Recognition of an HPF/RaiA family protein by an antibody Fv

The target, an HPF/RaiA family ribosome-associated protein from Chromatiaceae: MSVRISGDMLALDRKIKKRINQLAAALEARFPNQPLEIQARISEEFDQLHGHRVRCELLTVAQERQQVIVREARKQAEEAIDAAFAGLKTKLRRLRTRDLGKQLKQTMLHATGT

The starting antibody Fv: VH: EVQLEQSGAELMKPGASVKISCKATGYTFTRSLFEWIKQRPGHSLEWIGEISLYSRSIYYNEKVKGKVTFTADASSNTAYMQLSSLTSEDSAVYYCARGYPSTVYWGQGTTLTVSS VL: DIELTQSPATLSVTPGDSVSLSCRASQSVSNELHWYQQKSHESPRLLIKYASTLMSGIPSRFSGSGSGTDFTLSINSVETEDFGVYFCQQSGSDSDTFGGGTKLDIK

The two are predicted to dock like this:
Amino acid sequence: MSVRISGDMLALDRKIKKRINQLAAALEARFPNQPLEIQARISEEFDQLHGHRVRCELLTVAQERQQVIVREARKQAEEAIDAAFAGLKTKLRRLRTRDLGKQLKQTMLHATGT
Amino acid sequence: EVQLEQSGAELMKPGASVKISCKATGYTFTRSLFEWIKQRPGHSLEWIGEISLYSRSIYYNEKVKGKVTFTADASSNTAYMQLSSLTSEDSAVYYCARGYPSTVYWGQGTTLTVSS
Amino acid sequence: DIELTQSPATLSVTPGDSVSLSCRASQSVSNELHWYQQKSHESPRLLIKYASTLMSGIPSRFSGSGSGTDFTLSINSVETEDFGVYFCQQSGSDSDTFGGGTKLDIK
């Protein structure tokens, strides 16, 4: 399992790094046939409506070199990180379901067309 | 632009306690992550631990558990490391460091000598 | 703790020589291996982060390679300002550790 963590000083924080690595490992375990190389960018931002927030941006490459990007921002780092990984999991599940549907359709066309 | 200035050299007796300071200038202190590193003469560097004001966490190297206490004072932009029950094994140069995405800033070091 | 073994312990070279310094980890640290230079009576200076990323202001004659357990710092055409001690550091575990260092002496 490989996750690259970048961003501002939050990306060097040991507690934050541990949480990201834990969630990345859990995510990889749920997609065992899909190698995931996740890039996580953690940074502080100021939102005029919400004040100081932590942004967690996750990037990975899915099947057929399709980029998957999730961006979440919350007042607390753990909330932003958890939300971002939940969103990534949802997107990867949707892509896997679509891919399985395409494979089943292709297989049925071969069987009926032969 | 970021500078870490550490307190001066200390001469201490066994059994005493000492508090080494690290004052940061150039950035807002309350969002800082500080690392502490020990270097005994003729030895390599040894990571002591870190204090984060982002996650409000402190991590100590297991080898120094019970010997070291980290604190910080945001009003003075200063991080502190206290060493207790000093022995000759604590004689070393102690560095503070702050990580940034672009580089790592190091203090000038604080020499601690513990002798009877 | 992850033990970092650096070799050689000392390396004597003539300016203009190219050298490679080795750092071996007892367990995989992925790419979380960093290189520092420490000159006499100075604080360490970060040269390379994450195995191969050269820090701003560090001469391009320095480069790093490796992943997992075997890492190399290379200096192409050593200059007189490069002598000193070089340390590797890992951040891939709960406790950071440093190698024992390689002293680069000018012959």
């Amino acid at each position: 399992m490989s996750v690259r963590i970048s961003g501002d000083m939050l990306a060097l924080d040991r507690k934050i790094k541990k949480r990201i690595n834990q969630l990345a490992a859990a995510l990889e375990a749920r997609f065992p046939n899909q190698p995931l190389e996740i890039q996580a960018r953690i940074s502080e931002e100021f939102d005029q409506l919400h004040g100081h927030r932590v942004r967690c941006e996750l990037l990975t490459v899915a099947q057929e070199r399709q980029q998957v990007i999730v961006r979440e921002a919350r007042k607390q780092a753990e909330e932003a990180i958890d939300a971002a990984f939940a969103g990534l999991k949802t997107k990867l599940r949707r892509l896997r379901t679509r891919d399985l549907g395409k494979q089943l359709k292709q297989t049925m066309l071969h069987a009926t067309g032969t | 632009e970021v500078q870490l200035e550490q307190s001066g050299a200390e001469l201490m007796k066994p059994g005493a306690s000492v508090k080494i300071s690290c004052k940061a200038t150039g950035y807002t202190f309350t969002r800082s992550l500080f690392e502490w590193i020990k270097q005994r003469p003729g030895h390599s560097l040894e990571w002591i631990g870190e204090i984060s004001l982002y996650s409000r966490s402190i991590y100590y190297n297991e080898k120094v558990k019970g010997k070291v206490t980290f604190t910080a004072d945001a009003s003075s932009n200063t991080a502190y490391m206290q060493l207790s029950s000093l022995t000759s094994e604590d004689s070393a140069v102690y560095y503070c460091a702050r990580g940034y995405p672009s580089t790592v800033y190091w203090g000038q070091g604080t020499t601690l000598t513990v002798s009877s | 703790d992850i033990e970092l073994t650096q070799s050689p312990a000392t390396l004597s070279v003539t300016p203009g020589d190219s050298v490679s310094l080795s750092c071996r980890a007892s367990q995989s640290v992925s790419n979380e291996l960093h290189w520092y230079q420490q000159k006499s009576h100075e604080s360490p200076r970060l040269l390379i982060k994450y195995a191969s990323t050269l820090m701003s202001g560090i001469p391009s004659r320095f480069s790093g390679s490796g992943s997992g357990t075997d890492f190399t710092l290379s200096i192409n055409s050593v200059e007189t300002e490069d002598f000193g001690v070089y340390f590797c550091q890992q951040s891939g575990s709960d406790s950071d550790t440093f190698g024992g260092g390689t002293k680069l002496d000018i012959k």

Heavy- and light-chain residues carry the prefixes H: and L:, target residues carry none, and numbering is sequential along each chain. The site centres on the target's N-terminal region, where a strand and short loop lead into a hydrophobic stretch (M9, L10, A11, L12) and then a charged one (D13, R14, K15, K17). E44, H52 and A77 lie nearby. All structures and effects on binding described here are computed by a predictive model, and none is measured at the bench.

Each variant is made from, and compared with, the template, meaning the best design so far.

1. H:R31Y/Y59F alters an arginine in CDR-H1 that forms a salt bridge with E44, and a tyrosine in CDR-H2 that lies against R14 and K15. The result is a predicted loss. The variant cannot be placed reliably on the target, so its contacts are unknown. Removing the charge pair may be responsible, but the two mutations are not separated.

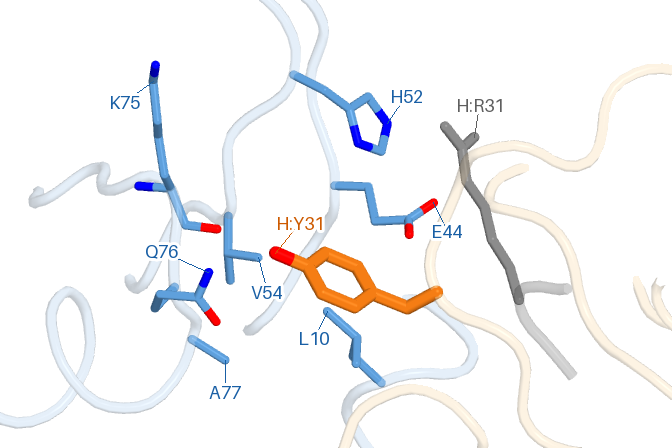
H:R31Y near E44 and H52, with the old side chain in gray, the new one in orange and target residues in blue. Only one of the repeated predictions is pictured each time, with dashes for its possible hydrogen bonds; only those that persist from model to model count as bonds in the text.

2. H:E50W/S52R/Y54N changes three CDR-H2 residues: the glutamate pairs with R14, the serine hydrogen-bonds to D13, and the tyrosine rests on M9, L10 and E44. A loss is predicted, and no dependable binding geometry emerges. Two bulky replacements could crowd the polar contacts around D13 and R14 while asparagine gives up hydrophobic surface, though no single mutation can be blamed.

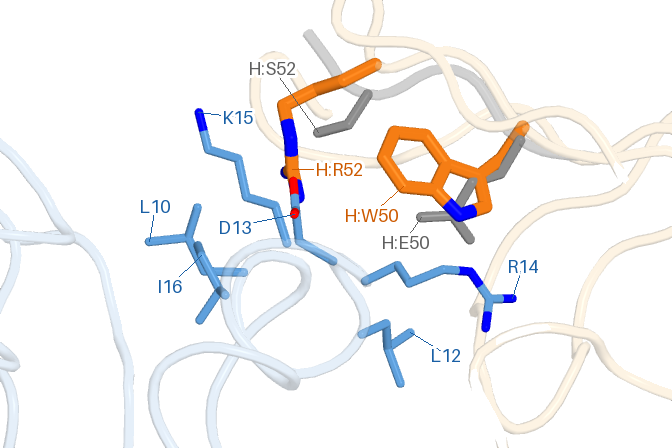
H:E50W/S52R, overlaid on the earlier pose, beside D13, R14 and K15.

3. H:L33G removes a CDR-H1 side chain that touches L12 and D13. This brings a predicted loss, with the arrangement of the complex left uncertain. Glycine probably leaves a gap at the interface and may also loosen the loop.

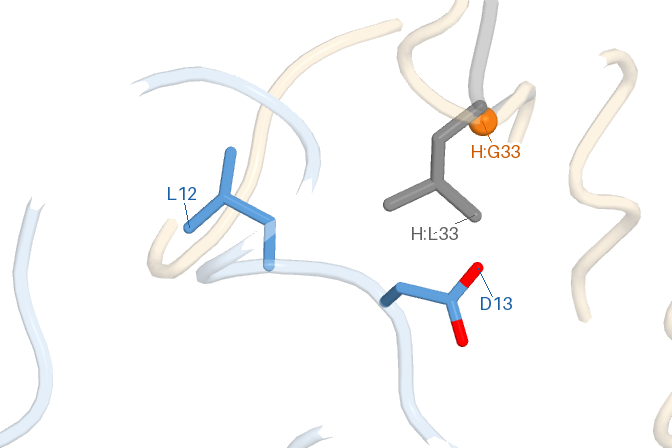
H:L33G, overlaid on the earlier pose, with L12 and D13.

4. H:G99L adds a side chain in CDR-H3, where glycine only grazes M9 and L12. The variant shows a predicted gain and becomes the template. The leucine packs against both residues, apparently filling a hydrophobic space. M9 also acquires a backbone-to-backbone hydrogen bond with H:P101 and a contact with L:L46, while H:P101 reaches E44.

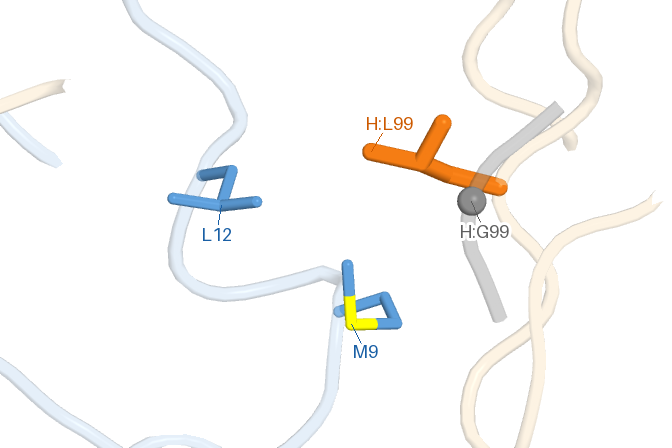
H:G99L with M9 and L12, the old binder overlaid on the new pose.

5. H:P101G replaces the CDR-H3 proline that contacts D8, L10 and E44 and bonds to the M9 backbone. A gain is predicted, and the mutation is carried forward. Glycine keeps the hydrogen bond without the packing; elsewhere the L:S93 backbone bonds to R14, and H:R31 stops packing against E44. Relief from proline's rigid ring may let the loop settle more comfortably.

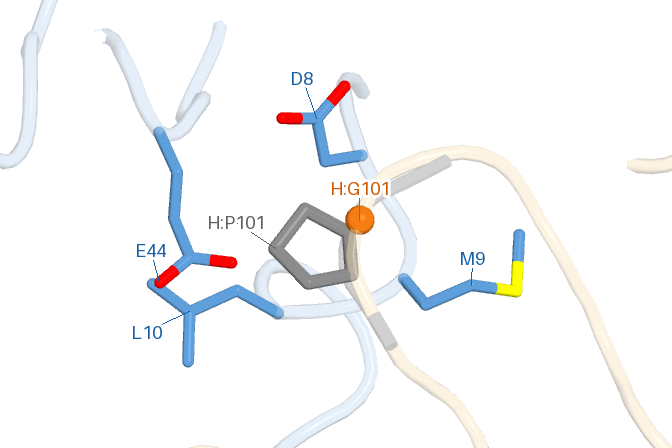
H:P101G among D8, M9, L10 and E44.

6. H:T103S/L:Y50F combines changes to a CDR-H3 threonine that brushes M9 and a CDR-L2 tyrosine that sits on S6 and L12. Together they give a predicted gain, and both enter the template. The serine remains marginal, whereas phenylalanine covers I5 and A11 as well as S6 and L12, and L:N31 gains a hydrogen bond to the I5 backbone. Losing the hydroxyl plausibly suits this largely nonpolar patch, although the serine's share is unknown.

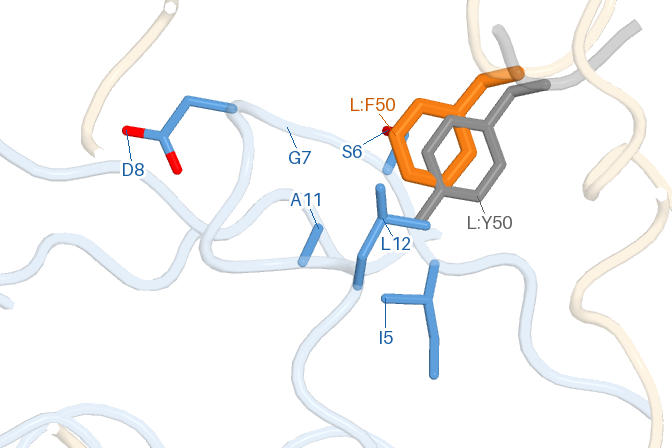
L:Y50F facing I5, S6, A11 and L12.

7. H:T28N/S57I/L:D96S alters a CDR-H1 threonine with no persistent contact, a CDR-H2 serine against K15, and a CDR-L3 aspartate paired with R14. The outcome is a predicted gain, and all three are kept. Isoleucine lies along both R14 and K15, while the other two new residues make no lasting contact. R14 now forms salt bridges with H:E50 and L:D94, and H:E50 no longer sits close to the like-charged D13. The contacts of H:L33 with L12 and H:W47 with R14 lapse. Either added packing or rearranged charges could underlie the gain.

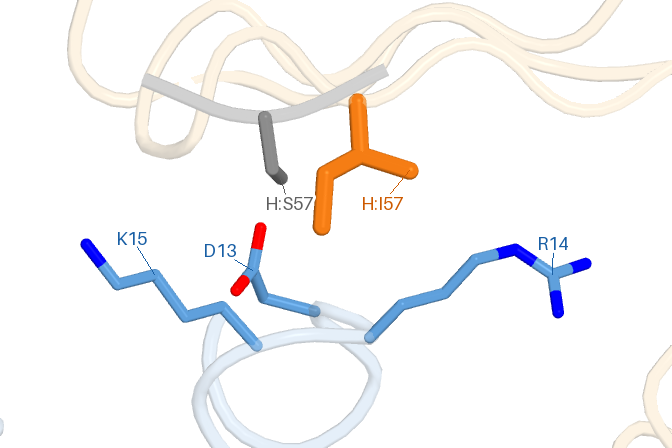
H:S57I alongside D13, R14 and K15.

8. H:Y59Q exchanges the tyrosine lying against R14 for a flexible amide. Predicted binding is essentially unchanged, and the template stands. Glutamine also rests on R14, suggesting that this contact needs no aromatic ring.

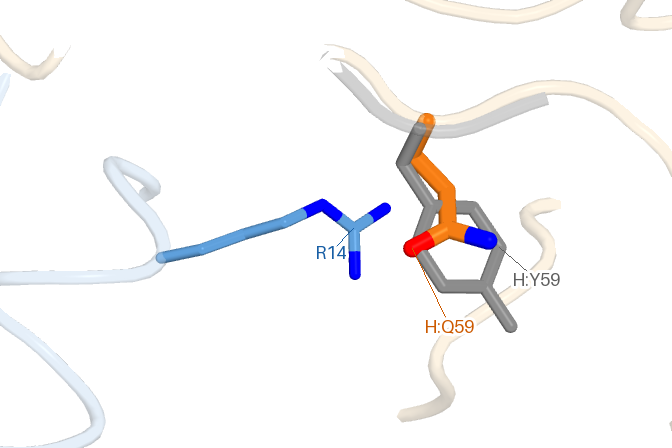
H:Y59Q next to R14.

9. L:F50I puts a branched aliphatic residue in place of the ring covering I5, S6 and L12. The model predicts a loss. Isoleucine only skims I5 and L12, and three other contacts disappear: H:L99 with L12, H:I57 with R14, and L:N31 with R4. New ones, including a salt bridge from L:D94 to K18, evidently do not compensate. Hydrophobicity alone seems insufficient without the ring's reach and flat face.

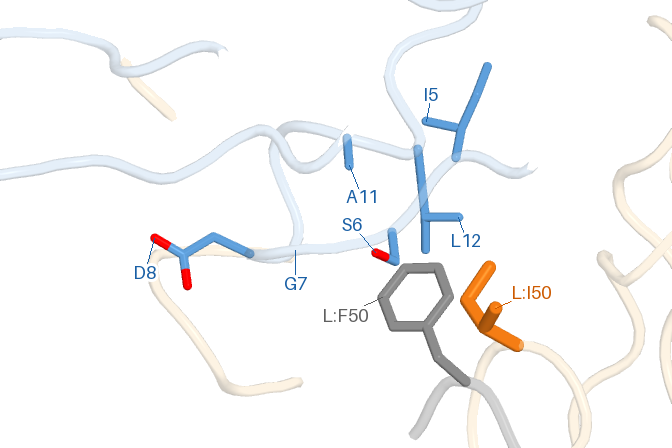
L:F50I with I5, S6 and L12.

10. H:Y59L substitutes leucine for the tyrosine beside R14. Neither gain nor loss is predicted, so tyrosine stays. Leucine maintains the packing, although the L:D94 backbone loses its hydrogen bond to R14. As with glutamine, a medium-sized side chain appears to be enough.

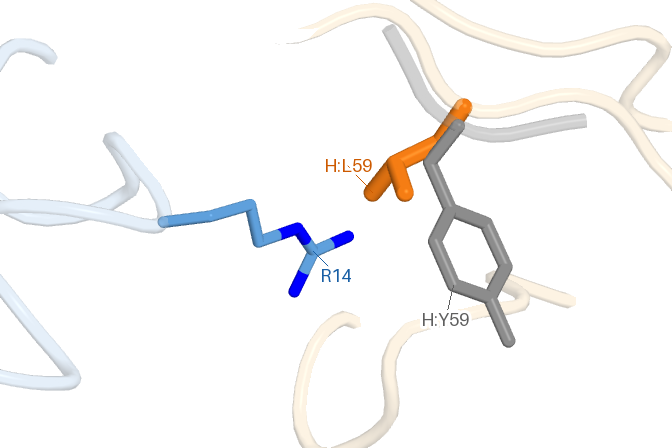
H:Y59L beside R14.

11. H:R31H/S103V/L:F50T changes the arginine now resting on target H52, the serine at the edge of M9, and the phenylalanine over I5, S6 and L12. A large predicted loss follows, and the model finds no trustworthy placement for the antibody. Given variant 9, removing the ring is a likely contributor, but the other mutations may add to the damage.

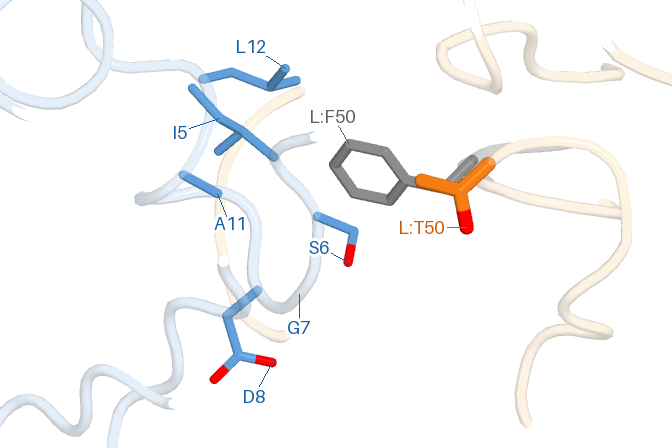
L:F50T, overlaid on the earlier pose, near I5, S6 and L12.

12. H:G101K adds a long, charged side chain to the glycine that bonds to the M9 backbone. Predicted binding holds level, and glycine is retained. Lysine makes the same main-chain bond and adds no contact. The gain in variant 5 therefore probably reflects the removal of proline more than a need for glycine.

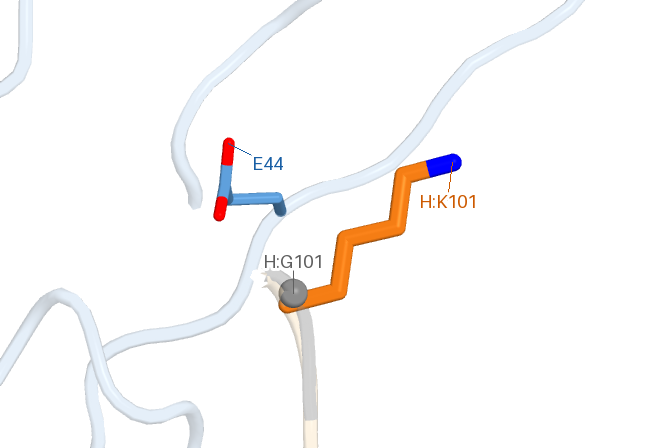
H:G101K shown with E44.

13. L:F50S places a small polar residue where the ring meets I5, S6 and L12. It registers a predicted loss. Serine keeps only a glancing contact with I5; H:L99 again loses L12, H:I57 loses R14, and L:D94 switches its salt bridge from R14 to K18. The resemblance to variant 9 suggests that the ring helps position the wider interface.

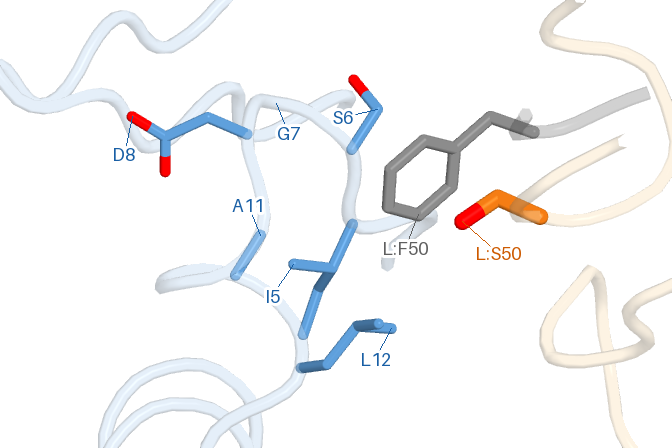
L:F50S opposite I5, S6 and L12.

14. H:R31Q/L:S91K replaces the arginine against target H52 and a CDR-L3 serine whose backbone bonds to K17. There is no appreciable predicted change, and neither mutation is adopted. Both interactions survive, and lysine adds packing on L12, while H:V104 loses its contact with M9. In this template, the arginine's charge appears dispensable.

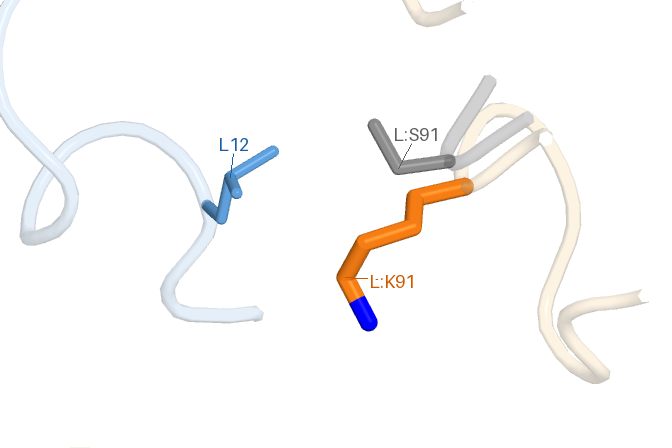
L:S91K near L12.

15. H:S102F enlarges a CDR-H3 residue that lightly touches D8 and M9. The prediction is neutral, leaving the template as it is. The ring packs against D8, but a charged loop residue probably offers little hydrophobic surface to bury.

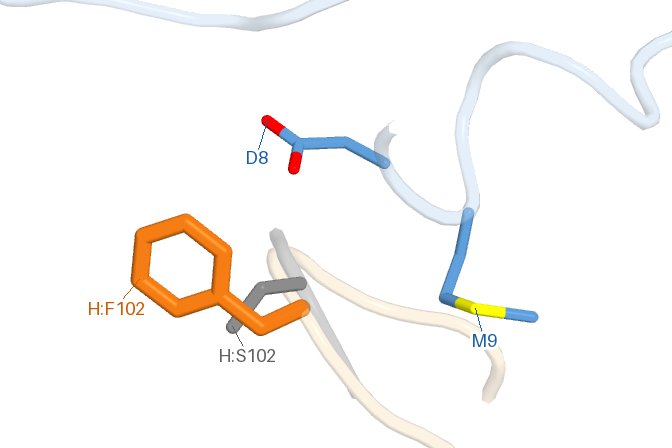
H:S102F with D8 and M9.

16. L:S91T adds a methyl group to the serine that bonds through its backbone to K17. Modelled binding stays about the same, and serine remains. Threonine preserves the bond and touches L12, as lysine does in variant 14. The contacts do not explain why this extra packing brings no benefit.

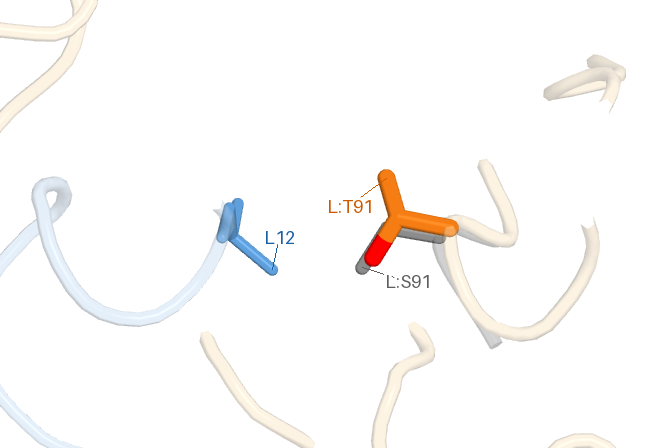
L:S91T next to L12.

17. H:E50Q neutralises the glutamate that forms a salt bridge with R14. No clear change is predicted, and the template keeps glutamate. Glutamine hydrogen-bonds to the backbones of L12 and R14. L:D94 also loses its salt bridge to R14, but H:L33 picks up L10 and L12, and H:W47 returns to R14. Hydrogen bonds and packing may offset the missing charge pairs.

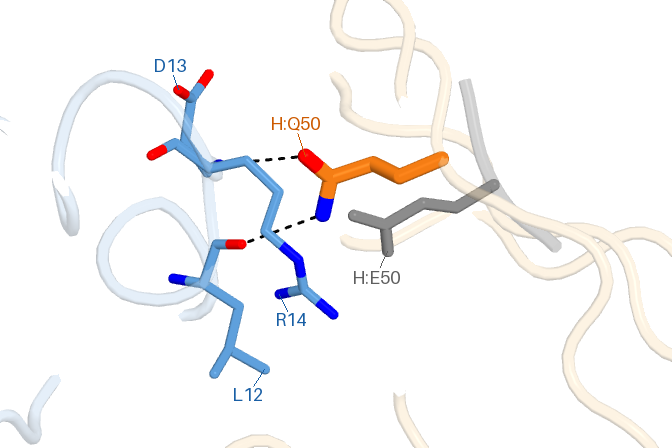
H:E50Q beside L12, D13 and R14.

18. H:E50D/Y59L/L:E32D shortens the CDR-H2 acid paired with R14 and the CDR-L1 acid paired with K17, and replaces the tyrosine against R14. The variant is predicted to match the template and is not carried forward. All three interactions persist. L:D94 releases R14, which bonds instead to the backbones of L:G92 and L:S93, and H:Y54 packs against A77. The long, flexible target side chains can probably adjust to shorter partners.

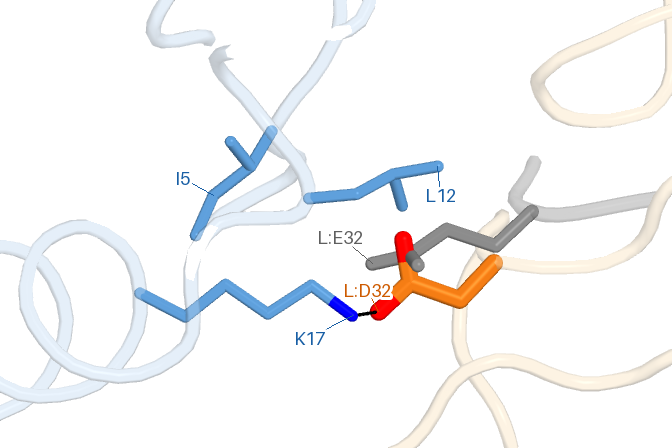
L:E32D with I5, L12 and K17.

The best design overall is variant 7, which carries H:T28N/S57I/G99L/P101G/T103S and L:Y50F/D96S and shows a large predicted gain over the start, with a confidently modelled interface.

Its sequence: VH: EVQLEQSGAELMKPGASVKISCKATGYNFTRSLFEWIKQRPGHSLEWIGEISLYSRIIYYNEKVKGKVTFTADASSNTAYMQLSSLTSEDSAVYYCARLYGSSVYWGQGTTLTVSS VL: DIELTQSPATLSVTPGDSVSLSCRASQSVSNELHWYQQKSHESPRLLIKFASTLMSGIPSRFSGSGSGTDFTLSINSVETEDFGVYFCQQSGSDSSTFGGGTKLDIK

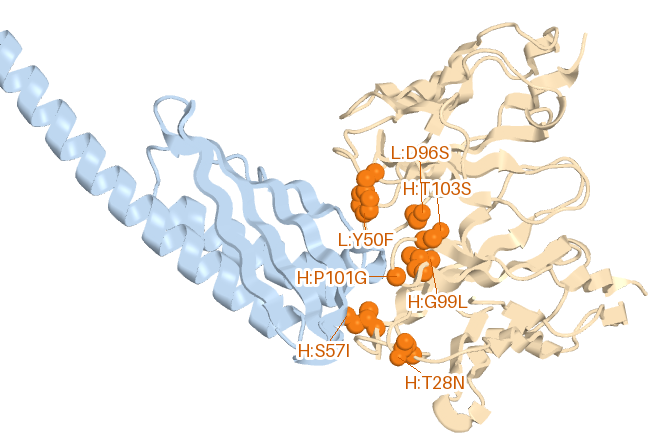
The whole final complex, with the target in pale blue, the binder in pale orange and side chains that differ from the start as orange spheres.

Against this target, the predictions favour covering the hydrophobic surface formed by I5, M9 and L12. Leucine at H:99 spans M9 and L12, and an aromatic ring at L:50, phenylalanine in the best design, lies over I5, S6 and L12. H:101 contributes a backbone hydrogen bond to M9 and accepts glycine or lysine, while H:33 is better kept as leucine.

Around the charged stretch, the favoured design meets D13 with the hydroxyls of H:S52 and H:S55, K17 with an acid at L:32, and R14 with H:E50 and L:D94, while H:I57 lies along R14 and K15. Most of these are not tested singly, but there is some latitude: H:50 accepts an acid or glutamine, and H:59 accepts tyrosine, glutamine or leucine.

The predictions argue against small or aliphatic residues at L:50, glycine at H:33 or H:99, proline at H:101, and a wholesale replacement of H:50, H:52 and H:54. Extra bulk at H:102 or L:91 adds contacts without a predicted gain.